Engineer: The target is a bacterial purine catabolism regulatory protein.

Target sequence: MTACPLAGVAAAAAARAEVDRVFDSAQRHPGAIGQVTTVDEARTTVLLDEIVSQVAAQPRLVDPRVRALREQEPMLATTLQAFLDGFGDIGAIAQRLHVHPNTVRYRIRRVEKLLATSLDDPDDRLVLALALRATEV

Starting minibinder: SLLEEMKGLSEEGKAELIRLYAILMGLLAQIMPYFDQEDVLKALIAYYEAEGSPDSKEIIKELEKELAKVRAIENTLARQIDATEAQIAEVKAQ

Co-folded model of the target and the binder:
Amino acid sequence: MTACPLAGVAAAAAARAEVDRVFDSAQRHPGAIGQVTTVDEARTTVLLDEIVSQVAAQPRLVDPRVRALREQEPMLATTLQAFLDGFGDIGAIAQRLHVHPNTVRYRIRRVEKLLATSLDDPDDRLVLALALRATEV
Amino acid sequence: SLLEEMKGLSEEGKAELIRLYAILMGLLAQIMPYFDQEDVLKALIAYYEAEGSPDSKEIIKELEKELAKVRAIENTLARQIDATEAQIAEVKAQ
Repeated sequence: MTACPLAGVAAAAAARAEVDRVFDSAQRHPGAIGQVTTVDEARTTVLLDEIVSQVAAQPRLVDPRVRALREQEPMLATTLQAFLDGFGDIGAIAQRLHVHPNTVRYRIRRVEKLLATSLDDPDDRLVLALALRATEV
Repeated sequence: SLLEEMKGLSEEGKAELIRLYAILMGLLAQIMPYFDQEDVLKALIAYYEAEGSPDSKEIIKELEKELAKVRAIENTLARQIDATEAQIAEVKAQ
């Protein structure tokens, strides 16, 4: 169902109705700690998927520099997305991407130059993270 | 890990992969100080722009020439890094 707020919940407005049914069912069936955690994770996932879908549907909301990055430098785009999603943990990013930490540092420096940004402004990071998710294939 | 990347490669492929990673690490070591130099040059240019003294124009001009040299070196090293990464990907696809 939304199944558990998981993959099926990514779909549309029907997913909202399913989430409501799951939540009502969880309240009737104790075991609550695991179910509550699952419902909360699903709620966040559903909400984020809806926001990203709205951003993707309106091209003016997607930073055009991110589209250019996805098209021209896909490994840099993937690295930037991991950097933003992982709070800048170079070592964790390097492990996830199976590259040396200096490769990650190099790629982030290249991204900063291509986007003309330092990635220090939290609002810039948020806008970029949404654009990266909205252009993810 | 490097060990997992070498799984299934011929001995020639393993040797080539090790060689390419050594080249990549050397190139990364070369480019990082130039990134630092660029940051210093940009900070100096910003400082003299804010000072606005009559001598600042000529100092900024010389700093911008040096910045252009550093950027040219970075671009050359970046092309070599990108080419080396492409070669690594090619070896791993064999």

Analyst: Every structure and effect described here is computed, not measured.

Engineer: How does M32I/F35Y/D39E/I81V compare with the starting design?

Analyst: It comes out far behind in the prediction. Originally, binder Met32, Phe35 and Ile81 surround target Tyr106, while binder Asp39 pairs with target Arg109. The variant cannot be placed reliably, so no single swap can be blamed. The start remains the template, the best design so far.

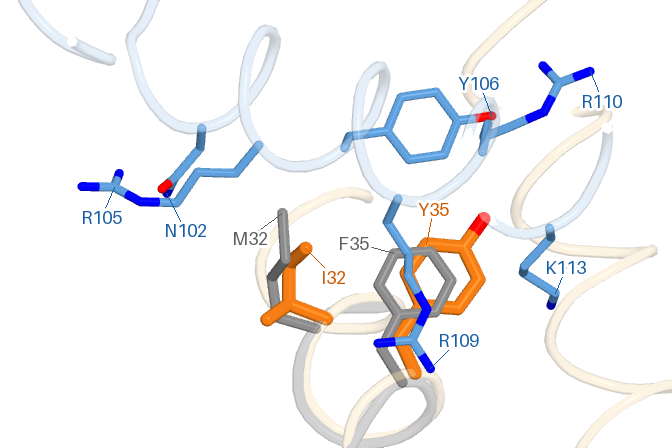
F35Y and M32I overlaid on the earlier pose near target Tyr106 and Arg109, with old side chains gray, new ones orange and target residues blue. The close-ups each come from a single predicted structure, whose polar contacts are dashed; the text counts only contacts that most of the models share.

Engineer: What about I31L/F35M/I81F?

Analyst: The calculation disfavors it. All three original side chains rest against target Tyr106. Their replacements are hydrophobic too, yet the pose becomes uncertain, suggesting that shape matters around this ring.

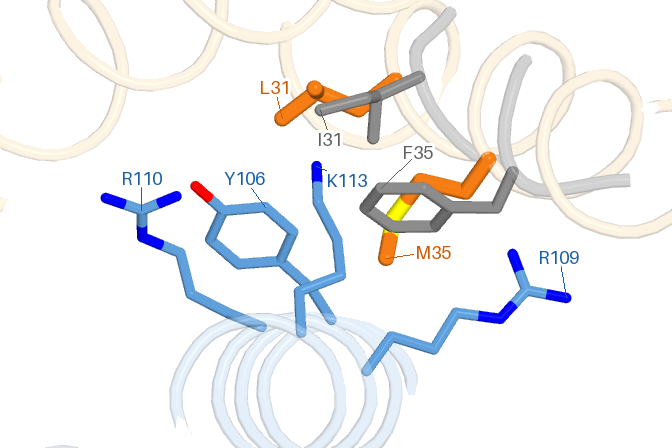
F35M and I31L beside target Tyr106 and Arg109.

Engineer: And I31V/I81L/D82E?

Analyst: That round is predicted to impair binding greatly. It alters two contacts with target Tyr106 and lengthens binder Asp82, which hydrogen-bonds to that tyrosine and pairs with target Arg110. No dependable new contacts emerge.

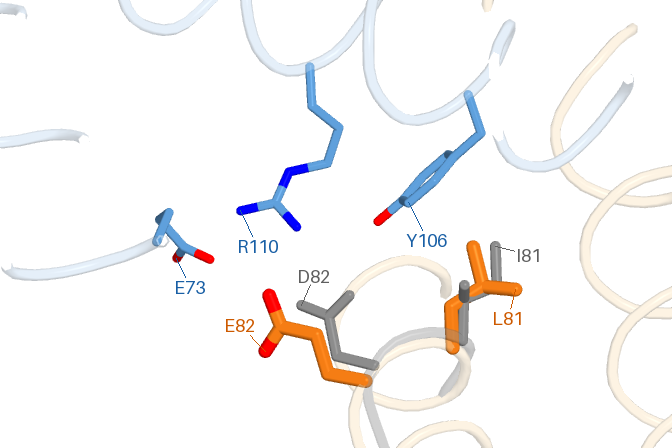
D82E and I81L overlaid on the earlier pose near target Glu73, Tyr106 and Arg110.

Engineer: How does F35E/E38Y/D39W fare?

Analyst: It falls behind in the prediction, with no settled placement. Binder Phe35 gives up its ring, and aromatics replace the acids that pair with target Arg109 and Lys113. This probably mismatches both packing and charge.

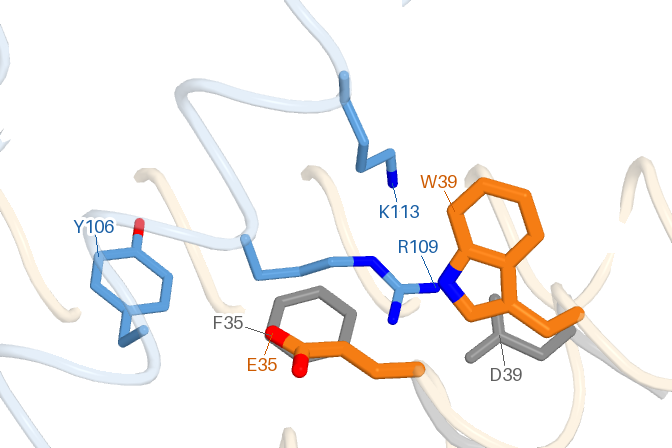
F35E and D39W overlaid on the earlier pose near target Tyr106, Arg109 and Lys113.

Engineer: What does L28I/D82L/E85Q do?

Analyst: It is strongly disfavored by the calculation. Binder Leu28, against target Asn102 and Tyr106, changes its branching, and the acids facing target Arg110 and Arg107 become neutral. Losing those salt bridges may hurt, but the pose is too doubtful to tell.

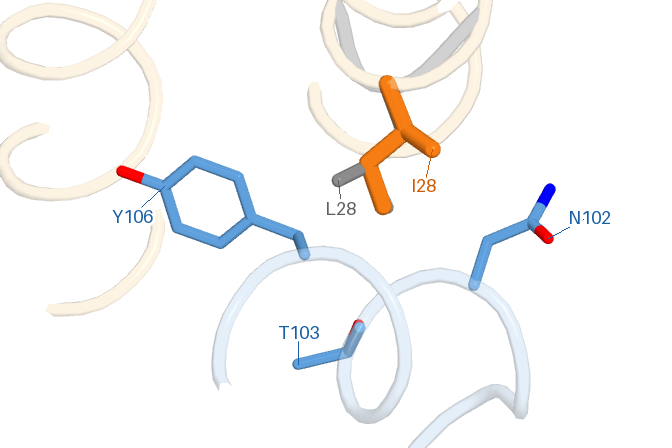
L28I overlaid on the earlier pose near target Asn102, Thr103 and Tyr106.

Engineer: And L28A/D82E?

Analyst: The prediction puts it far behind, without a trustworthy pose. Alanine probably cannot fill the space binder Leu28 occupies beside target Tyr106, though the longer acid at binder position 82 could also contribute.

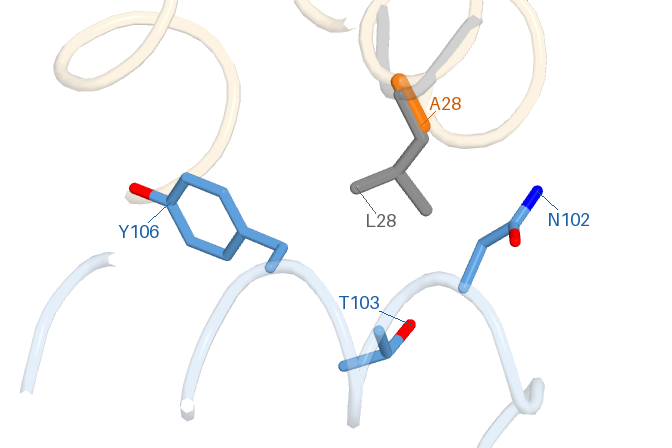
L28A overlaid on the earlier pose near target Asn102, Thr103 and Tyr106.

Engineer: What happens with L28I/A89E?

Analyst: It is predicted to improve binding greatly and becomes the template. Binder Ile28 keeps leucine's contacts with target Asn102 and Tyr106 and adds Thr103. Binder Met32 shifts from target Asn102 to Arg109, which also gains a salt bridge from binder Asp36. Meanwhile, binder Glu38 loses its salt bridges, and binder Asp82 sits near the like-charged target Glu73. Binder position 89 makes no lasting contact before or after, so isoleucine's fit is the likelier cause, although the swaps are not separated.

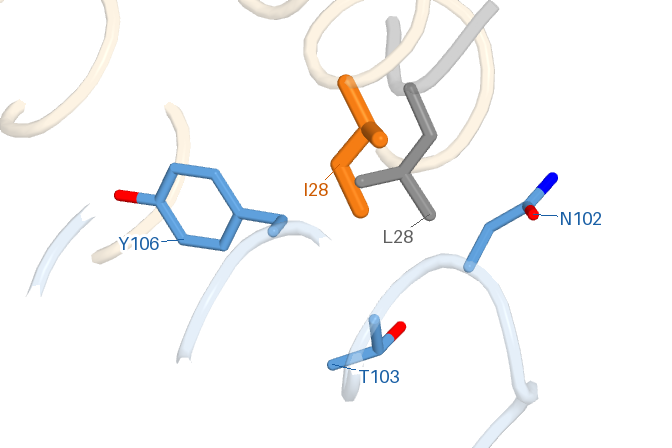
L28I beside target Asn102, Thr103 and Tyr106.

Engineer: On that template, what about L24F/M32T/D36E/E38V?

Analyst: The calculation strongly disfavors it, and its placement is unclear. Binder Met32 lies along target Arg105, Tyr106 and Arg109, a stretch that short threonine probably cannot cover. The other swaps alter contacts with target Thr103, Arg109 and Lys113.

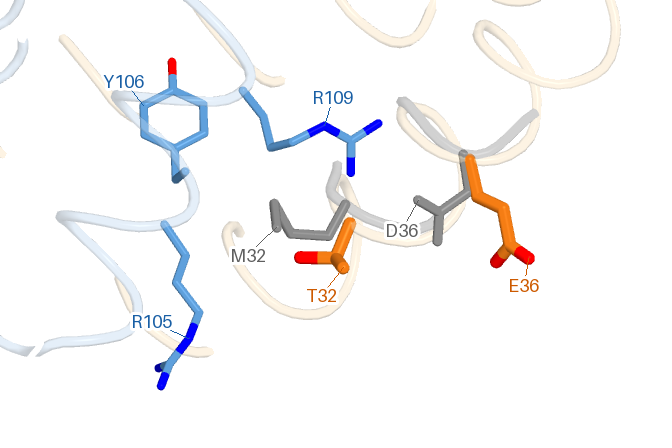
M32T and D36E overlaid on the earlier pose near target Arg105, Tyr106 and Arg109.

Engineer: And L24M/I31V/E38D/D82E?

Analyst: It comes out about level, so the template stays. Binder Met24 still grazes target Thr103, and binder Val31 still meets target Tyr106. Binder Asp38 gains a salt bridge to target Lys113, and binder Asn75 a hydrogen bond to target Arg110, but binder Glu82 keeps a negative charge near target Glu73. The added contacts bring no net predicted gain.

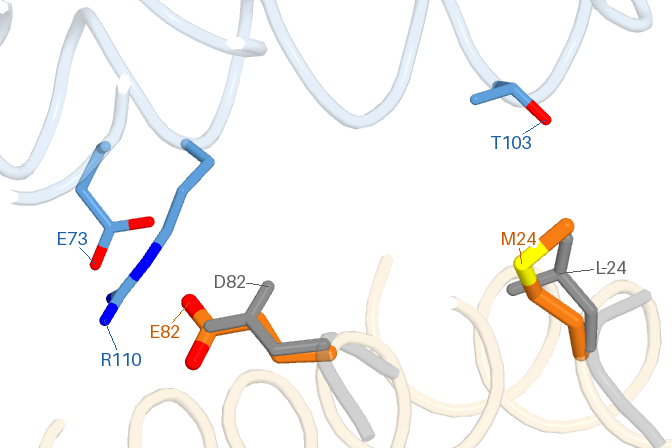
D82E and L24M with target Glu73, Thr103 and Arg110.

Engineer: How does I28H/V40E/K42F/E51D compare?

Analyst: It lands far behind in the prediction. Binder His28 touches the same target residues as isoleucine, and the other new side chains make no lasting contact. Two like-charge encounters disappear, but so do binder Glu85's salt bridge to target Arg107 and binder Met32's contact with target Arg109. The polar ring may seat the helices differently.

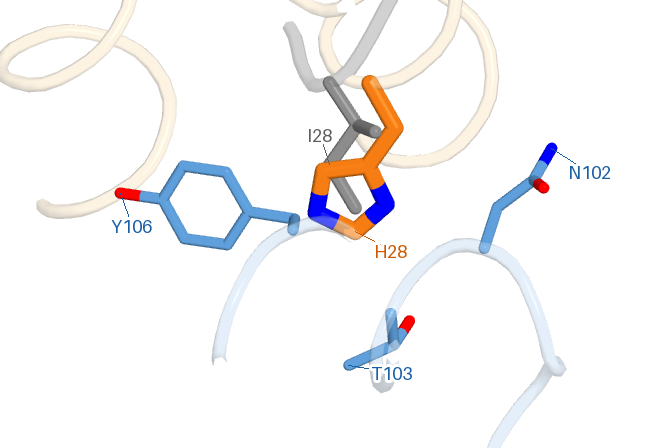
I28H beside target Asn102, Thr103 and Tyr106.

Engineer: What about L24Q/I28R/E38Q/K42E?

Analyst: This is predicted to impair binding severely, and no reliable pose results. Long, charged arginine plausibly fits poorly where binder Ile28 nestles against target Tyr106, although side chains near target Thr103 and Lys113 change too.

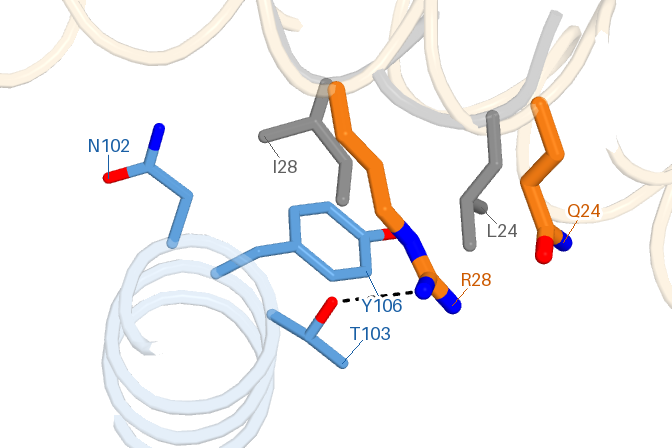
I28R and L24Q beside target Asn102, Thr103 and Tyr106.

Engineer: And G26S/E38D/D82N?

Analyst: It is favored by the calculation and becomes the template. Binder Asn82 hydrogen-bonds to target Glu73, where aspartate set acid against acid. Binder Asp38 adds a salt bridge to target Lys113, binder Asn75 bonds to target Arg110, and binder position 26 stays out of contact. The Asp38 and Asn75 gains also appear in the level round with D82E, which points to relieved repulsion at position 82 without isolating it.

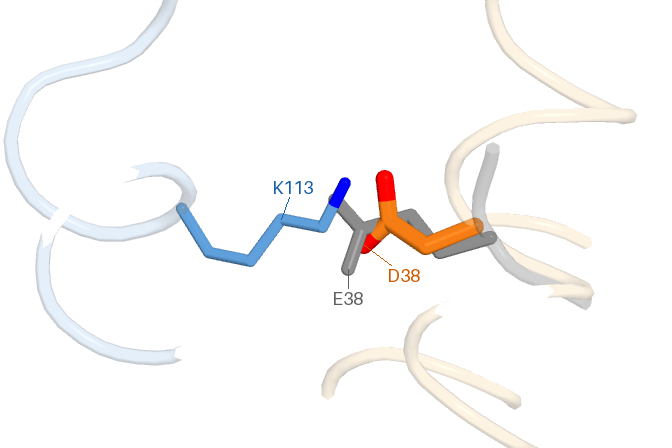
E38D beside target Lys113.

Engineer: From there, what does F35Y/D36N/D39S/A78V do?

Analyst: It comes out far behind, with its predicted placement in doubt. Binder Asp36 and Asp39 both pair with target Arg109, and neutral replacements cannot keep those salt bridges. Extra bulk at binder positions 35 and 78 may also crowd target Arg110.

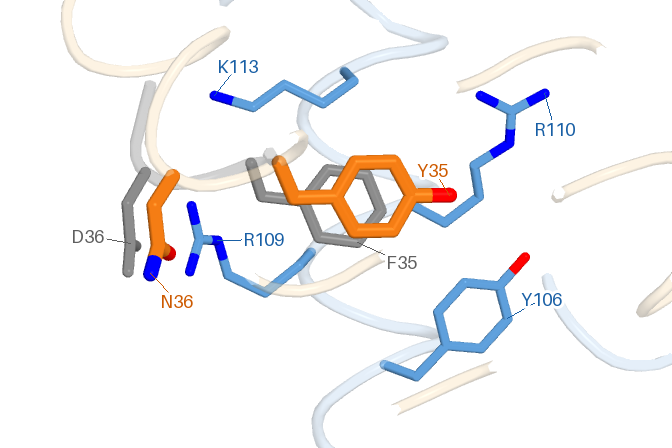
F35Y and D36N overlaid on the earlier pose near target Tyr106, Arg109, Arg110 and Lys113.

Engineer: How about E5A/F35I?

Analyst: The calculation disfavors it. Binder Ile35 keeps phenylalanine's contacts with target Tyr106 and Arg109, including the backbone hydrogen bond, but misses Arg110 and Lys113. Binder Met32 also loses target Arg105 and Arg109. Since binder Glu5 only brushes target His98, the missing ring seems more important than the change to alanine.

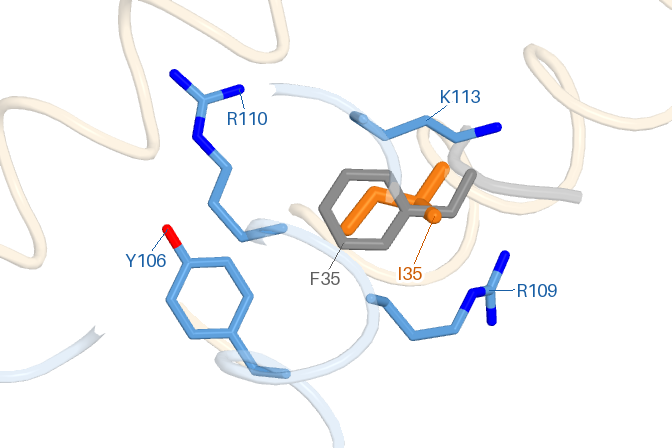
F35I beside target Tyr106, Arg109, Arg110 and Lys113.

Engineer: And I31F/A78K/E85D?

Analyst: It is predicted to impair binding greatly. The swaps add bulk beside target Tyr106, put a positive charge by target Arg110 and shorten the acid reaching target Arg107. Any could hurt, and the uncertain pose cannot distinguish them.

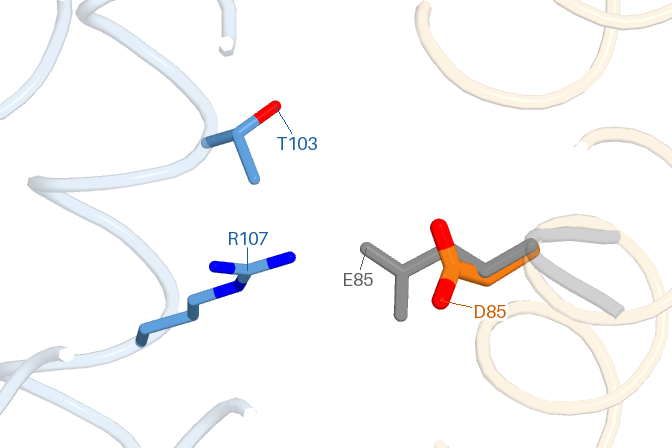
E85D overlaid on the earlier pose near target Thr103 and Arg107.

Engineer: What happens with I28F/E74R?

Analyst: The prediction leaves it far behind, with no clear placement. Phenylalanine may be too large for binder Ile28's site, and binder Glu74, at the fringe of target Arg110 and Lys113, takes on a charge they should repel.

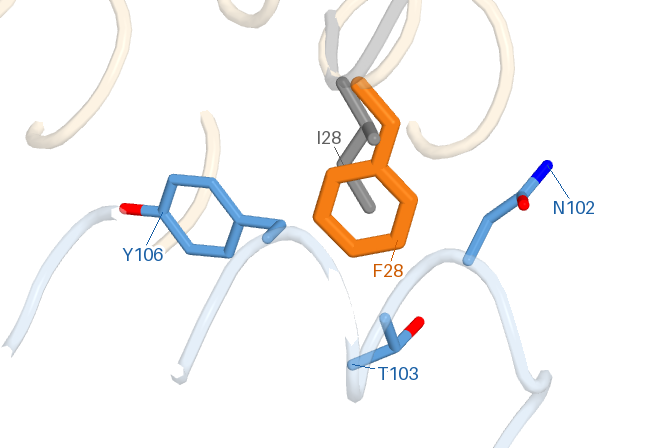
I28F overlaid on the earlier pose near target Asn102, Thr103 and Tyr106.

Engineer: How does E74A/E85R fare?

Analyst: It is heavily disfavored by the calculation. Binder Glu85 pairs with target Arg107, so reversal probably turns attraction into repulsion, while E74A removes another acid near the basic patch. The new contacts are unresolved.

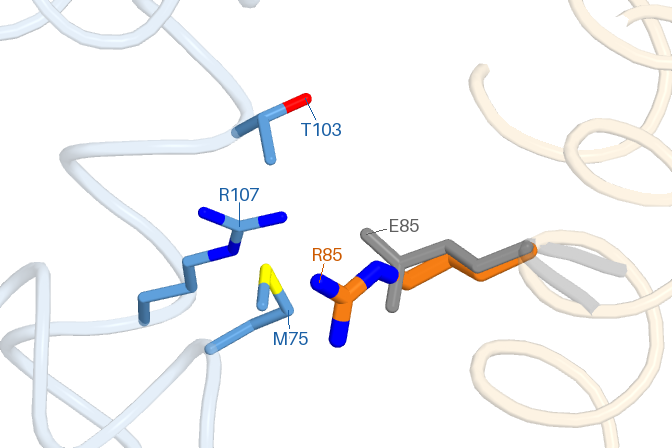
E85R overlaid on the earlier pose near target Met75, Thr103 and Arg107.

Engineer: And I28V/K42R/E74K?

Analyst: That round is predicted to impair binding sharply and gives no dependable pose. Valine may underfill binder Ile28's site, and binder Lys74 may repel target Arg110 and Lys113. K42R keeps the charge of a side chain that only skims target Ala116.

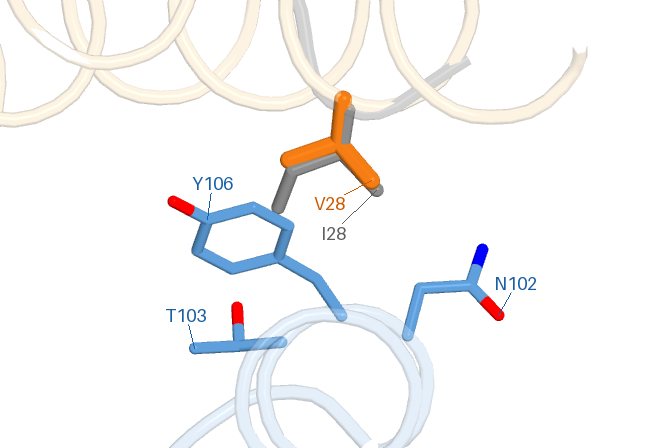
I28V overlaid on the earlier pose near target Asn102, Thr103 and Tyr106.

Engineer: What about A29K/K42L/P54K/R71Q?

Analyst: It comes out ahead in the prediction and becomes the template. Binder position 42 goes from skimming target Ala116 to skimming Lys113, the other swapped positions make no lasting contact, and binder Met32 loses target Arg109. Removing a positive charge near target Lys113 might help, but the contacts do not really explain the gain.

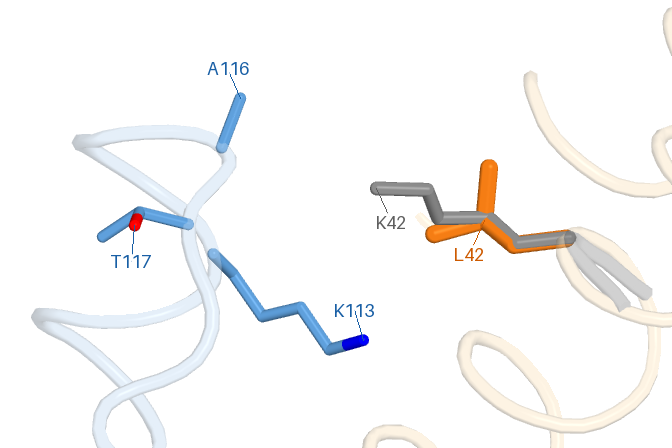
K42L beside target Lys113, Ala116 and Thr117.

Engineer: Which design is best overall?

Analyst: The one carrying L28I/A89E, G26S/E38D/D82N and A29K/K42L/P54K/R71Q. It is far ahead of the start in the prediction, with a confidently modelled interface.

Its sequence: SLLEEMKGLSEEGKAELIRLYAILMSLIKQIMPYFDQDDVLLALIAYYEAEGSKDSKEIIKELEKELAKVQAIENTLARQINATEAQIEEVKAQ

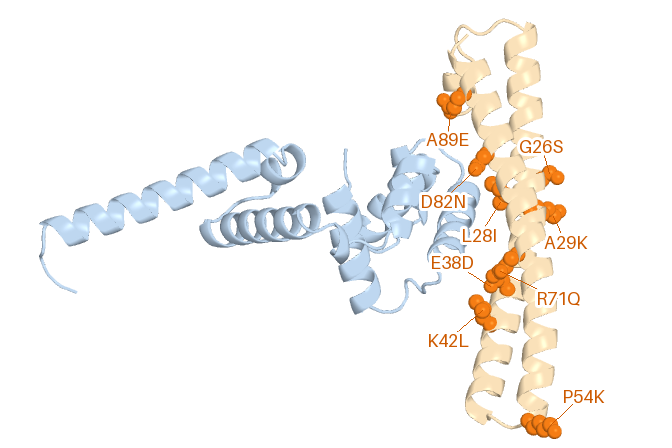
The final complex, with the target pale blue, the binder pale orange and side chains that differ from the start as orange spheres.

Engineer: What does this target want from a binder?

Analyst: The predictions favor a closely fitted hydrophobic cluster around target Tyr106, made by binder Ile28, Ile31, Met32, Phe35 and Ile81. Isoleucine at 28 also reaches target Thr103, and the ring at 35 extends to target Arg110 and Lys113.

Around that cluster, they favor complementary polar groups: binder Asp36, Asp38 and Asp39 facing target Arg109 and Lys113, binder Glu85 facing target Arg107, and neutral binder Asn82 beside target Glu73. Binder Asn75 and small Ala78 accommodate target Arg110.

Because swaps come in groups, single-position lessons are inferences. Still, the predictions argue against smaller, aromatic or charged residues at binder position 28, replacing Met32 or Phe35, stripping the acids from the interface, and pointing positive charges at the target's basic helix.